User: A lone tyrosine sits among arginines in the loops of this site on a bacterial pentapeptide repeat-containing protein.

The target is: MAENYSHQDMRGKDLSGKDLRGVDASYCHFEGANLEGANLSSGMLYGAYLTGANLTRARLRYVNMTYGELAGANLTDADLTGSILTGANMEGTILTGAILTDMIGYQPPEAEA

The starting nanobody, numbered sequentially, is: QVQLQESGGGLVQAGGSLRLSCAASGNIRSVLLMGWYRQAPGKERELVAGIINYKFPIYADSVKGRFTISRDNAKNTVYLQMNSLKPEDTAVYYCAVEQWDDDDPRSDDEYWGQGTQVTVSS

The two are predicted to dock like this:
Amino acid sequence: MAENYSHQDMRGKDLSGKDLRGVDASYCHFEGANLEGANLSSGMLYGAYLTGANLTRARLRYVNMTYGELAGANLTDADLTGSILTGANMEGTILTGAILTDMIGYQPPEAEA
Amino acid sequence: QVQLQESGGGLVQAGGSLRLSCAASGNIRSVLLMGWYRQAPGKERELVAGIINYKFPIYADSVKGRFTISRDNAKNTVYLQMNSLKPEDTAVYYCAVEQWDDDDPRSDDEYWGQGTQVTVSS
Repeated sequence: MAENYSHQDMRGKDLSGKDLRGVDASYCHFEGANLEGANLSSGMLYGAYLTGANLTRARLRYVNMTYGELAGANLTDADLTGSILTGANMEGTILTGAILTDMIGYQPPEAEA
Repeated sequence: QVQLQESGGGLVQAGGSLRLSCAASGNIRSVLLMGWYRQAPGKERELVAGIINYKFPIYADSVKGRFTISRDNAKNTVYLQMNSLKPEDTAVYYCAVEQWDDDDPRSDDEYWGQGTQVTVSS
């Protein structure tokens, strides 16, 4: 069930709707990848590169994104419940409609969610 | 399906300690999270601590360094050791299990205990 994408190059890949629960994607390159509707819940995305990735409607429950690079990522309607964002770069992320409850290491702006 | 039994709550003075336990039984499959939420009067339910994928503990920022979650692998039981308790820790604490639905990657099954009251007096 759990896949290992650690240090892999997935830039621009179409991973939409993919079942990636529990994935080890530490330091994985997802820049520009399509992860729309993917289920990454309980995944390890420590230091992962998600710049400009499409995460619309993705399930990201209890994901460890410590030191992740999420600048410009689209998280519209994503579920981030319980995710760890300590030290993550969230500049320019799109959080419209996202579920931001119980996040760890990140205080979402009041105008989002 | 899955039944959760909490114990260990009660009344304690600020600075004190309590240990909660939660035993899970029934049809337990691939567990996403096993852990604890709490709800204080007039507030939304919030995550306190959990064990992800049977292995990785996580903690809310408000309890880091004071609470320790552990799991007895042989008994499907989690424990929450709560030290240095503060009046703001007063809440009903709920054991929760989220487990994978192997047939639907967009759906997870959630199970909740009845809750156990923790009251921390100043």

Advisor: All structures and binding effects here are computed, not measured. Each mutant is compared with the incumbent, the best design so far. Replacements are always in the binder.

User: The starting design has no reliable pose, so CDR3's D108 has no known partners. How does D108E affect binding strength?

Advisor: Predicted strength decreases. The longer acid yields no credible pose either, so contacts cannot explain why.

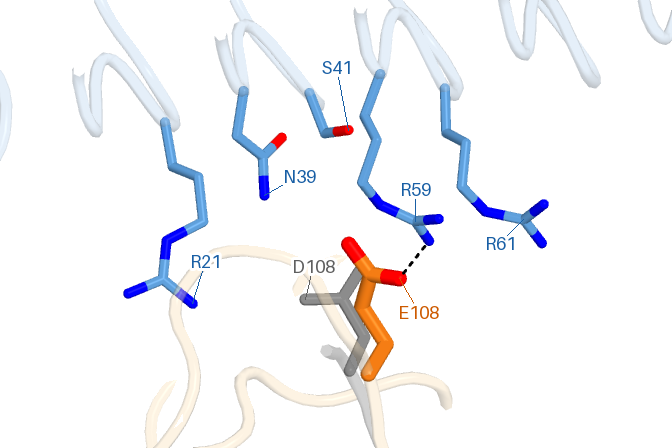
D108E with target R21, R59 and R61; close-ups show old side chains gray, new ones orange and target residues blue. Dashes in these pictures mark polar contacts in a single prediction; the text counts only contacts that most of the models share.

User: Would L33Y in CDR1 with N53Y in CDR2, both lacking known contacts, beat the incumbent?

Advisor: Probably not; it is predicted to fall short. The pose stays unresolved, and neither tyrosine can be singled out.

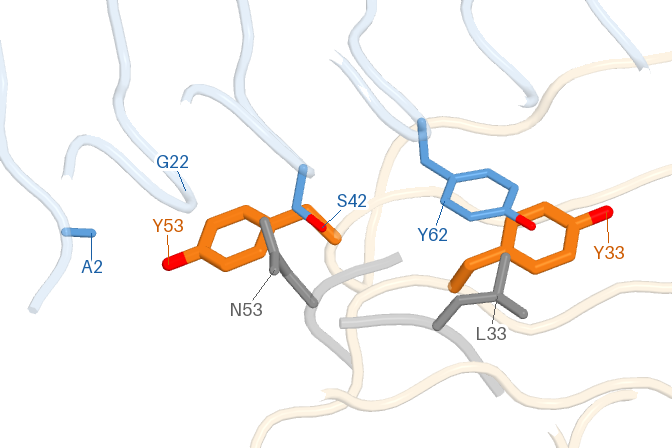
L33Y and N53Y with target S42 and Y62.

User: CDR3's D101 and P105 also lack known partners. Does D101N with P105V keep, gain or lose binding?

Advisor: It is expected to gain, and becomes the incumbent. A pose emerges: N101 grazes target R21, while V105 rests on target D19 and its backbone hydrogen-bonds to N39. Replacing proline frees a backbone NH, which may help, but the replacements are not tested separately.

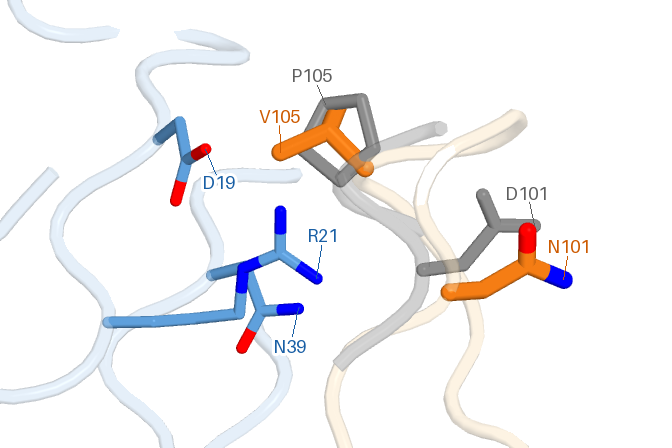
D101N and P105V with target D19, R21 and N39.

User: CDR3's E98 salt-bridges target R61, and hydrogen-bonds to and lies against Y62. Is E98P an improvement?

Advisor: No, a large predicted step backward, with no dependable pose. Proline removes the charge and constrains the backbone; either could matter.

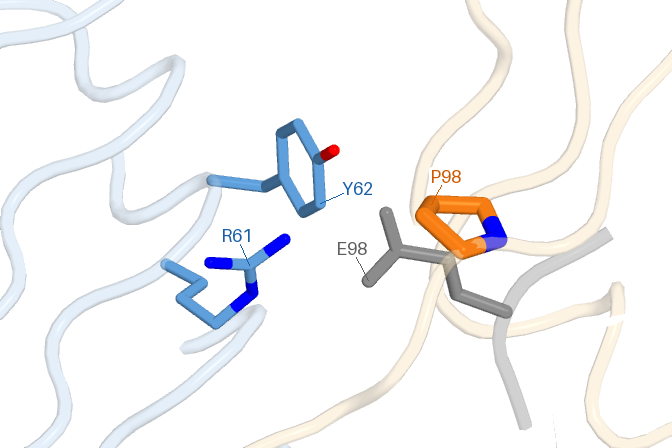
E98P laid onto the earlier pose, with target R61 and Y62.

User: V105 contacts target D19 and N39. Is binding increased, decreased or unchanged by V105T?

Advisor: About unchanged in the prediction, so valine stays. Threonine keeps those contacts and adds target R21. Its similar branched shape probably serves equally well.

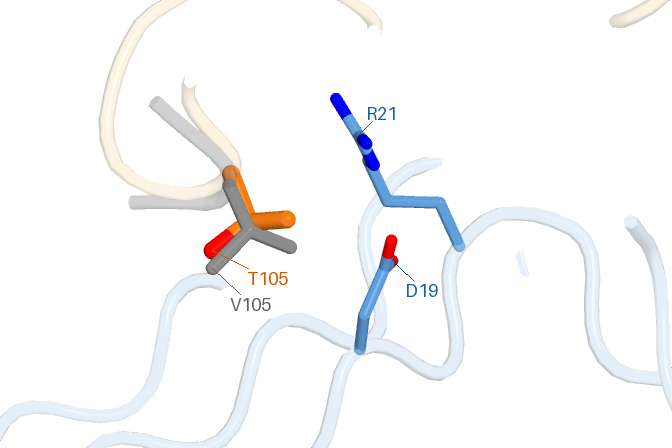
V105T with target D19 and R21.

User: CDR2's I58 sits against target I84 and I104, V105 against D19, and CDR3's E110 salt-bridges R61. What do I58M, V105W and E110H together do to affinity?

Advisor: They sharply reduce predicted affinity, and the pose becomes uncertain. Altered hydrophobic fit, added bulk or the lost charge could each be responsible.

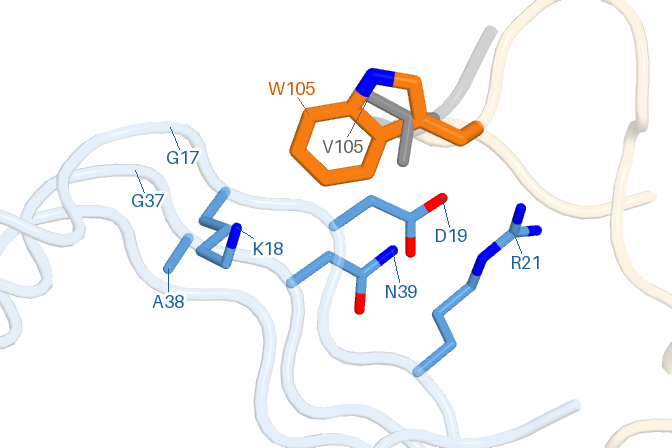
V105W with target D19, R21 and N39.

User: L33 leans on target Y62. What is the impact of L33F?

Advisor: Computed binding strength decreases, and no trustworthy pose remains. The ring may be hard to accommodate in this particular incumbent.

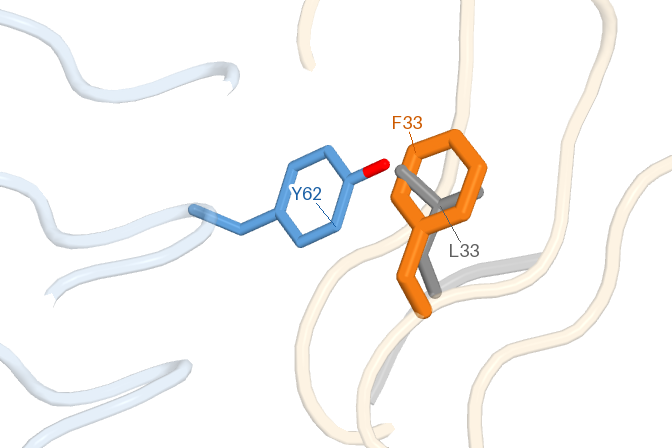
L33F with target Y62.

User: CDR3's W100 lies against target R21, and V105 against D19. Would W100K with V105I beat the incumbent?

Advisor: Most likely, yes, by the prediction, and both carry forward. K100 still lies along R21 despite their like charges, and I105 adds contact with R21. Binder L32 leaves target S41 for R21 and a backbone hydrogen bond to S42, while D108 gains a hydrogen bond to N39. This resettling may outweigh the repulsion, though neither replacement earns separate credit.

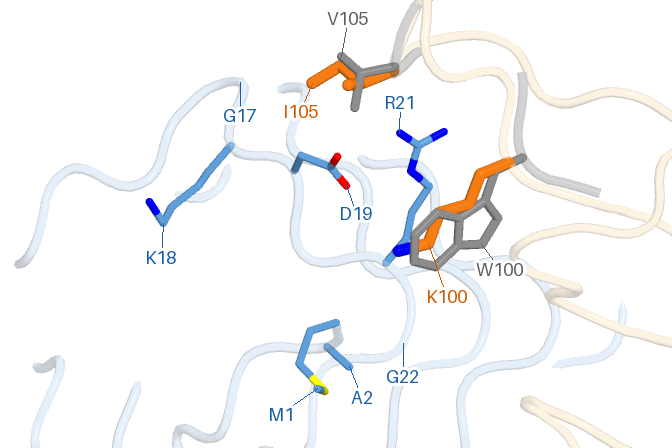
W100K and V105I with target D19 and R21.

User: CDR1's L32 nestles against target R21 and S42, and E98 now salt-bridges R59 and R61. How does L32S with E98D fare?

Advisor: It is expected to lose much binding, with no reliable pose. Serine offers little packing surface, and aspartate may be too short to reach the arginines.

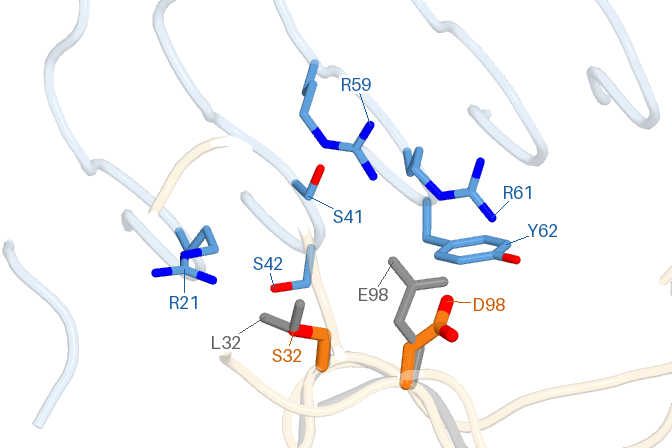
L32S and E98D with target R21, S42, R59 and R61.

User: L33 still touches target Y62. Is L33F an improvement on the present incumbent?

Advisor: Yes, a predicted improvement, and it is kept. F33 packs against Y62, although framework D61 loses its hydrogen bond to target G105's backbone. The same replacement fared worse before W100K and V105I, so the ring's fit apparently depends on that background.

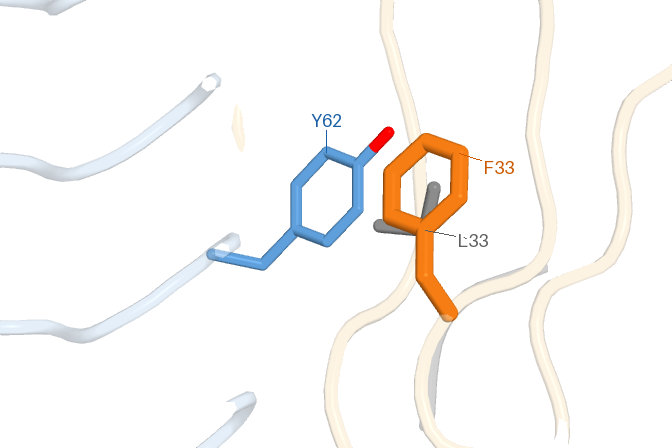
L33F with target Y62.

User: CDR2's F56 rests on target M44, and I105 on D19 and R21. How would you classify F56Y with I105V?

Advisor: Predicted binding is essentially unchanged, so the incumbent stands. Y56 keeps M44, and V105 gives up R21 but keeps D19 and N39. Both may be harmless, or their effects may cancel.

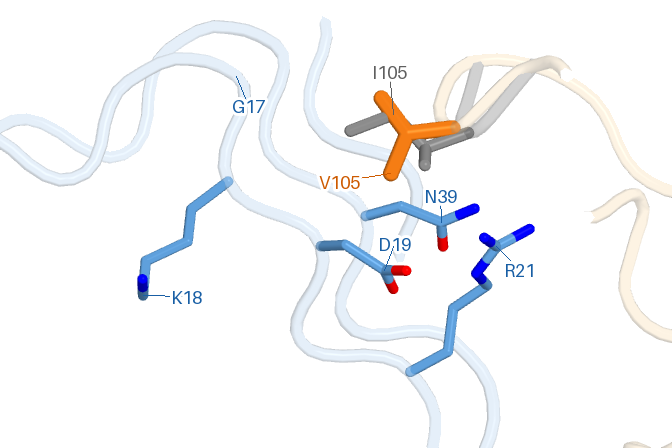
I105V with target D19, R21 and N39.

User: N101's backbone now hydrogen-bonds to target R21. What does N101W do to affinity?

Advisor: It greatly reduces modelled affinity and leaves the pose in doubt. Tryptophan could make the same backbone bond, so its bulk may be disturbing the loop.

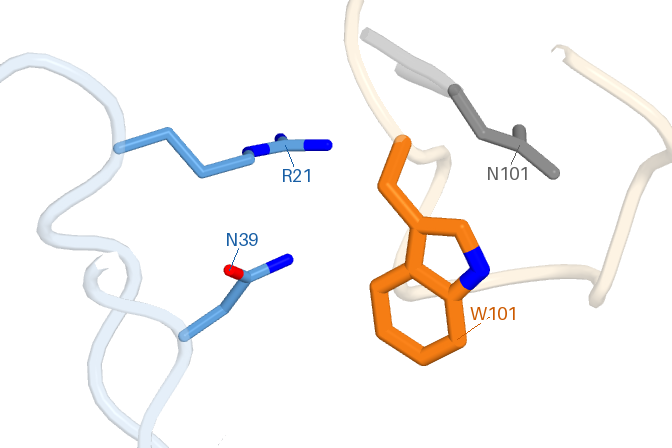
N101W laid onto the earlier pose, with target R21 and N39.

User: F33 presses on target Y62. What is the impact of F33I?

Advisor: Predicted binding strength falls steeply. I33 still contacts Y62, so the contacts alone do not explain it. Isoleucine, branched near the backbone, may fit less well than phenylalanine or the original leucine.

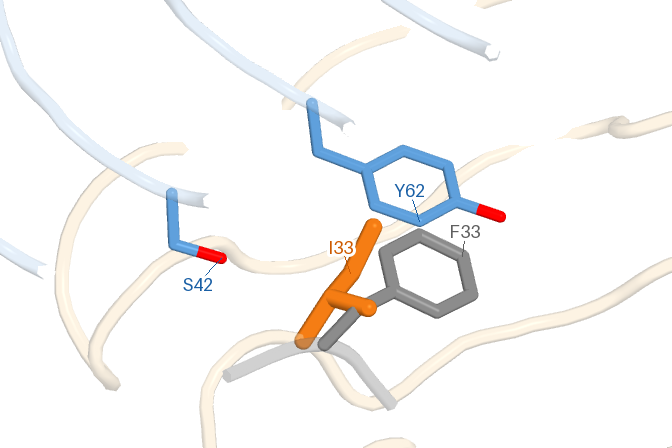
F33I with target S42 and Y62.

User: F56 touches target M44. In CDR3, D104 brushes R21, while D108 salt-bridges R21 and R59 and hydrogen-bonds to N39. Would F56Y, D104N and D108N together beat the incumbent?

Advisor: Probably not; the prediction falls far short. Y56 keeps M44, N104 has no steady partner, and N108 makes only hydrogen bonds, to R21, N39 and S41. E98's bridge to R59 also goes, as does K100's close approach to R21's charge. Removing acids beside arginines is the likely cost, though no replacement is isolated.

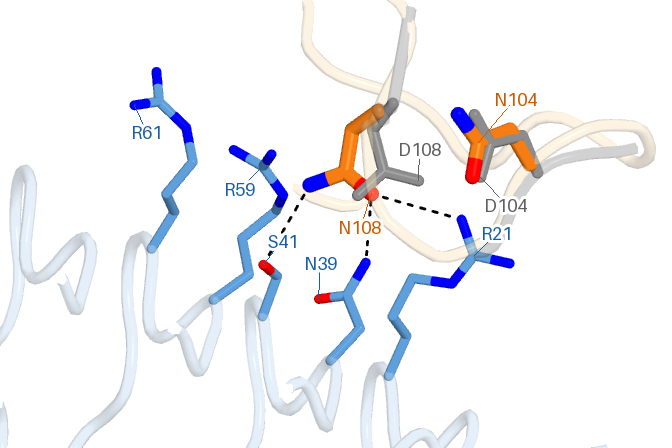
D104N and D108N with target R21, N39, S41 and R59.

User: CDR2's I52 sits against target S42 and Y62, F56 against M44, and I105 against D19 and R21. Do I52V, F56Y and I105V together keep, gain or lose binding?

Advisor: They are expected to gain, and all carry forward. V52 and Y56 keep the same partners, while V105 drops R21. Since F56Y with I105V was neutral, I52V appears to make the difference. A smaller side chain may seat better, though the contacts do not show it.

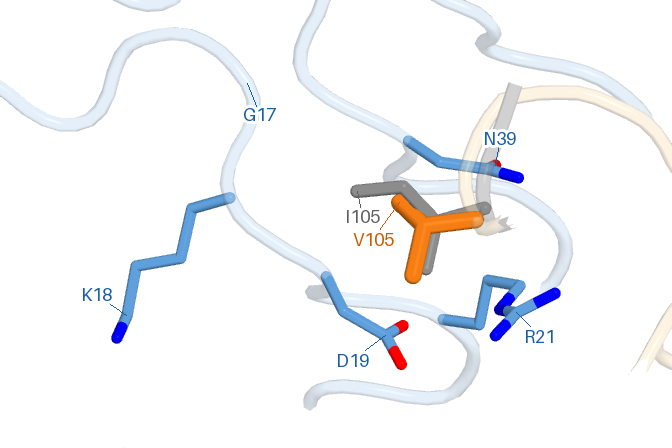
I105V with target D19, R21 and N39.

User: D104 skims target R21, and E110 salt-bridges R61. Is D104L with E110S an improvement?

Advisor: No, a predicted step backward. L104 meets target D19, and the backbones of L104 and binder R106 hydrogen-bond to R59. But S110 has no lasting contact, E98 loses R59, and V105 loses D19 and N39. The rearranged loop apparently cannot repay the lost salt bridges.

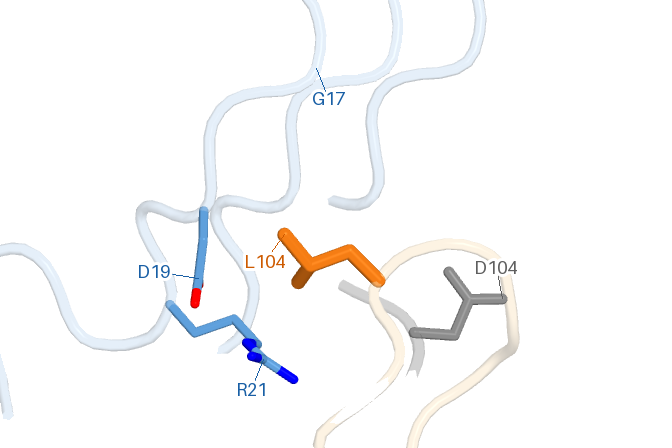
D104L with target G17, D19 and R21.

User: L32 contacts target R21 and S42, and E98 pairs with R59 and R61. How would you classify L32Y with E98Y?

Advisor: Strongly decreased in the prediction, with no convincing pose. The rings may crowd the interface, and the acid is gone; their effects cannot be separated.

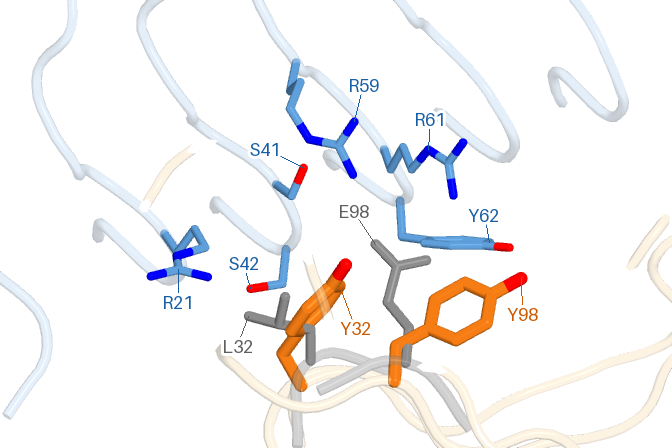
L32Y and E98Y with target R21, S42, R59 and R61.

User: I58 lies on target I84 and I104. What does I58G do to affinity?

Advisor: It lowers predicted affinity substantially. Glycine makes no stable contact, and E98 stops packing against R61. Leaving this hydrophobic patch uncovered is the likely cause.

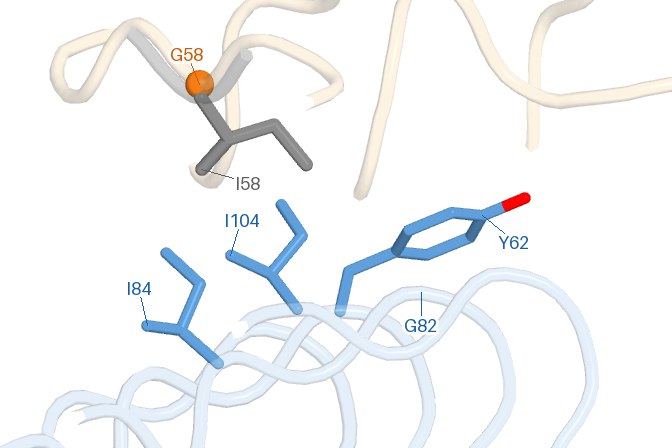
I58G with target I84 and I104.

User: L32 packs against target R21 and S42, with a backbone hydrogen bond to S42. What is the impact of L32A?

Advisor: Computed binding strength drops sharply. A32 only grazes S42, and a new backbone hydrogen bond from binder S107 to R21 does not compensate. Leucine's packing probably holds its backbone in place too.

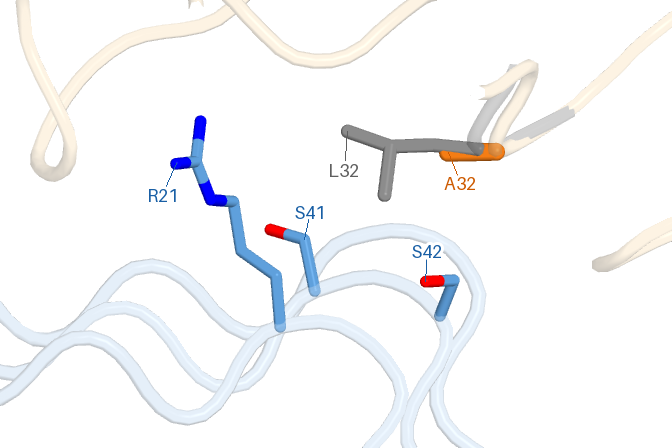
L32A with target R21, S41 and S42.

User: Which design is best overall, and what does this target want?

Advisor: The best carries L33F, I52V, F56Y, W100K, D101N and P105V. It has a confident modelled interface and is predicted to bind far better than the start.

Its sequence is: QVQLQESGGGLVQAGGSLRLSCAASGNIRSVLFMGWYRQAPGKERELVAGIVNYKYPIYADSVKGRFTISRDNAKNTVYLQMNSLKPEDTAVYYCAVEQKNDDDVRSDDEYWGQGTQVTVSS

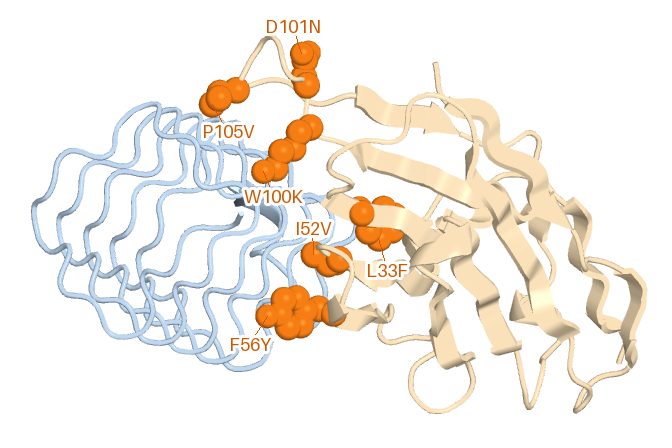
The final complex, target pale blue and binder pale orange, with side chains that differ from the start as orange spheres.

The predictions favor acids facing the target's arginines: binder E98 at R59 and R61, D108 at R21 and R59, and E110 at R61. Every mutant altering these acids fares worse, even when the charge is kept, though most carry other replacements too.

They also favor well-fitted hydrophobic side chains: binder L32 against target R21 and S42, I58 on I84 and I104, and V52 and F33 beside Y62, with F33 helping only in the later background. Binder position 56 accepts phenylalanine or tyrosine over target M44, and position 105 accepts valine, threonine or isoleucine at D19, its backbone bonding to N39. Framework residues Y37, L47 and D61 contact target Y62, D102 and G105 respectively, but are untested.

In the binder, the predictions argue against shrinking L32 or I58, removing the acids at the arginines, and placing isoleucine at 33, proline at 98 or tryptophan at 101.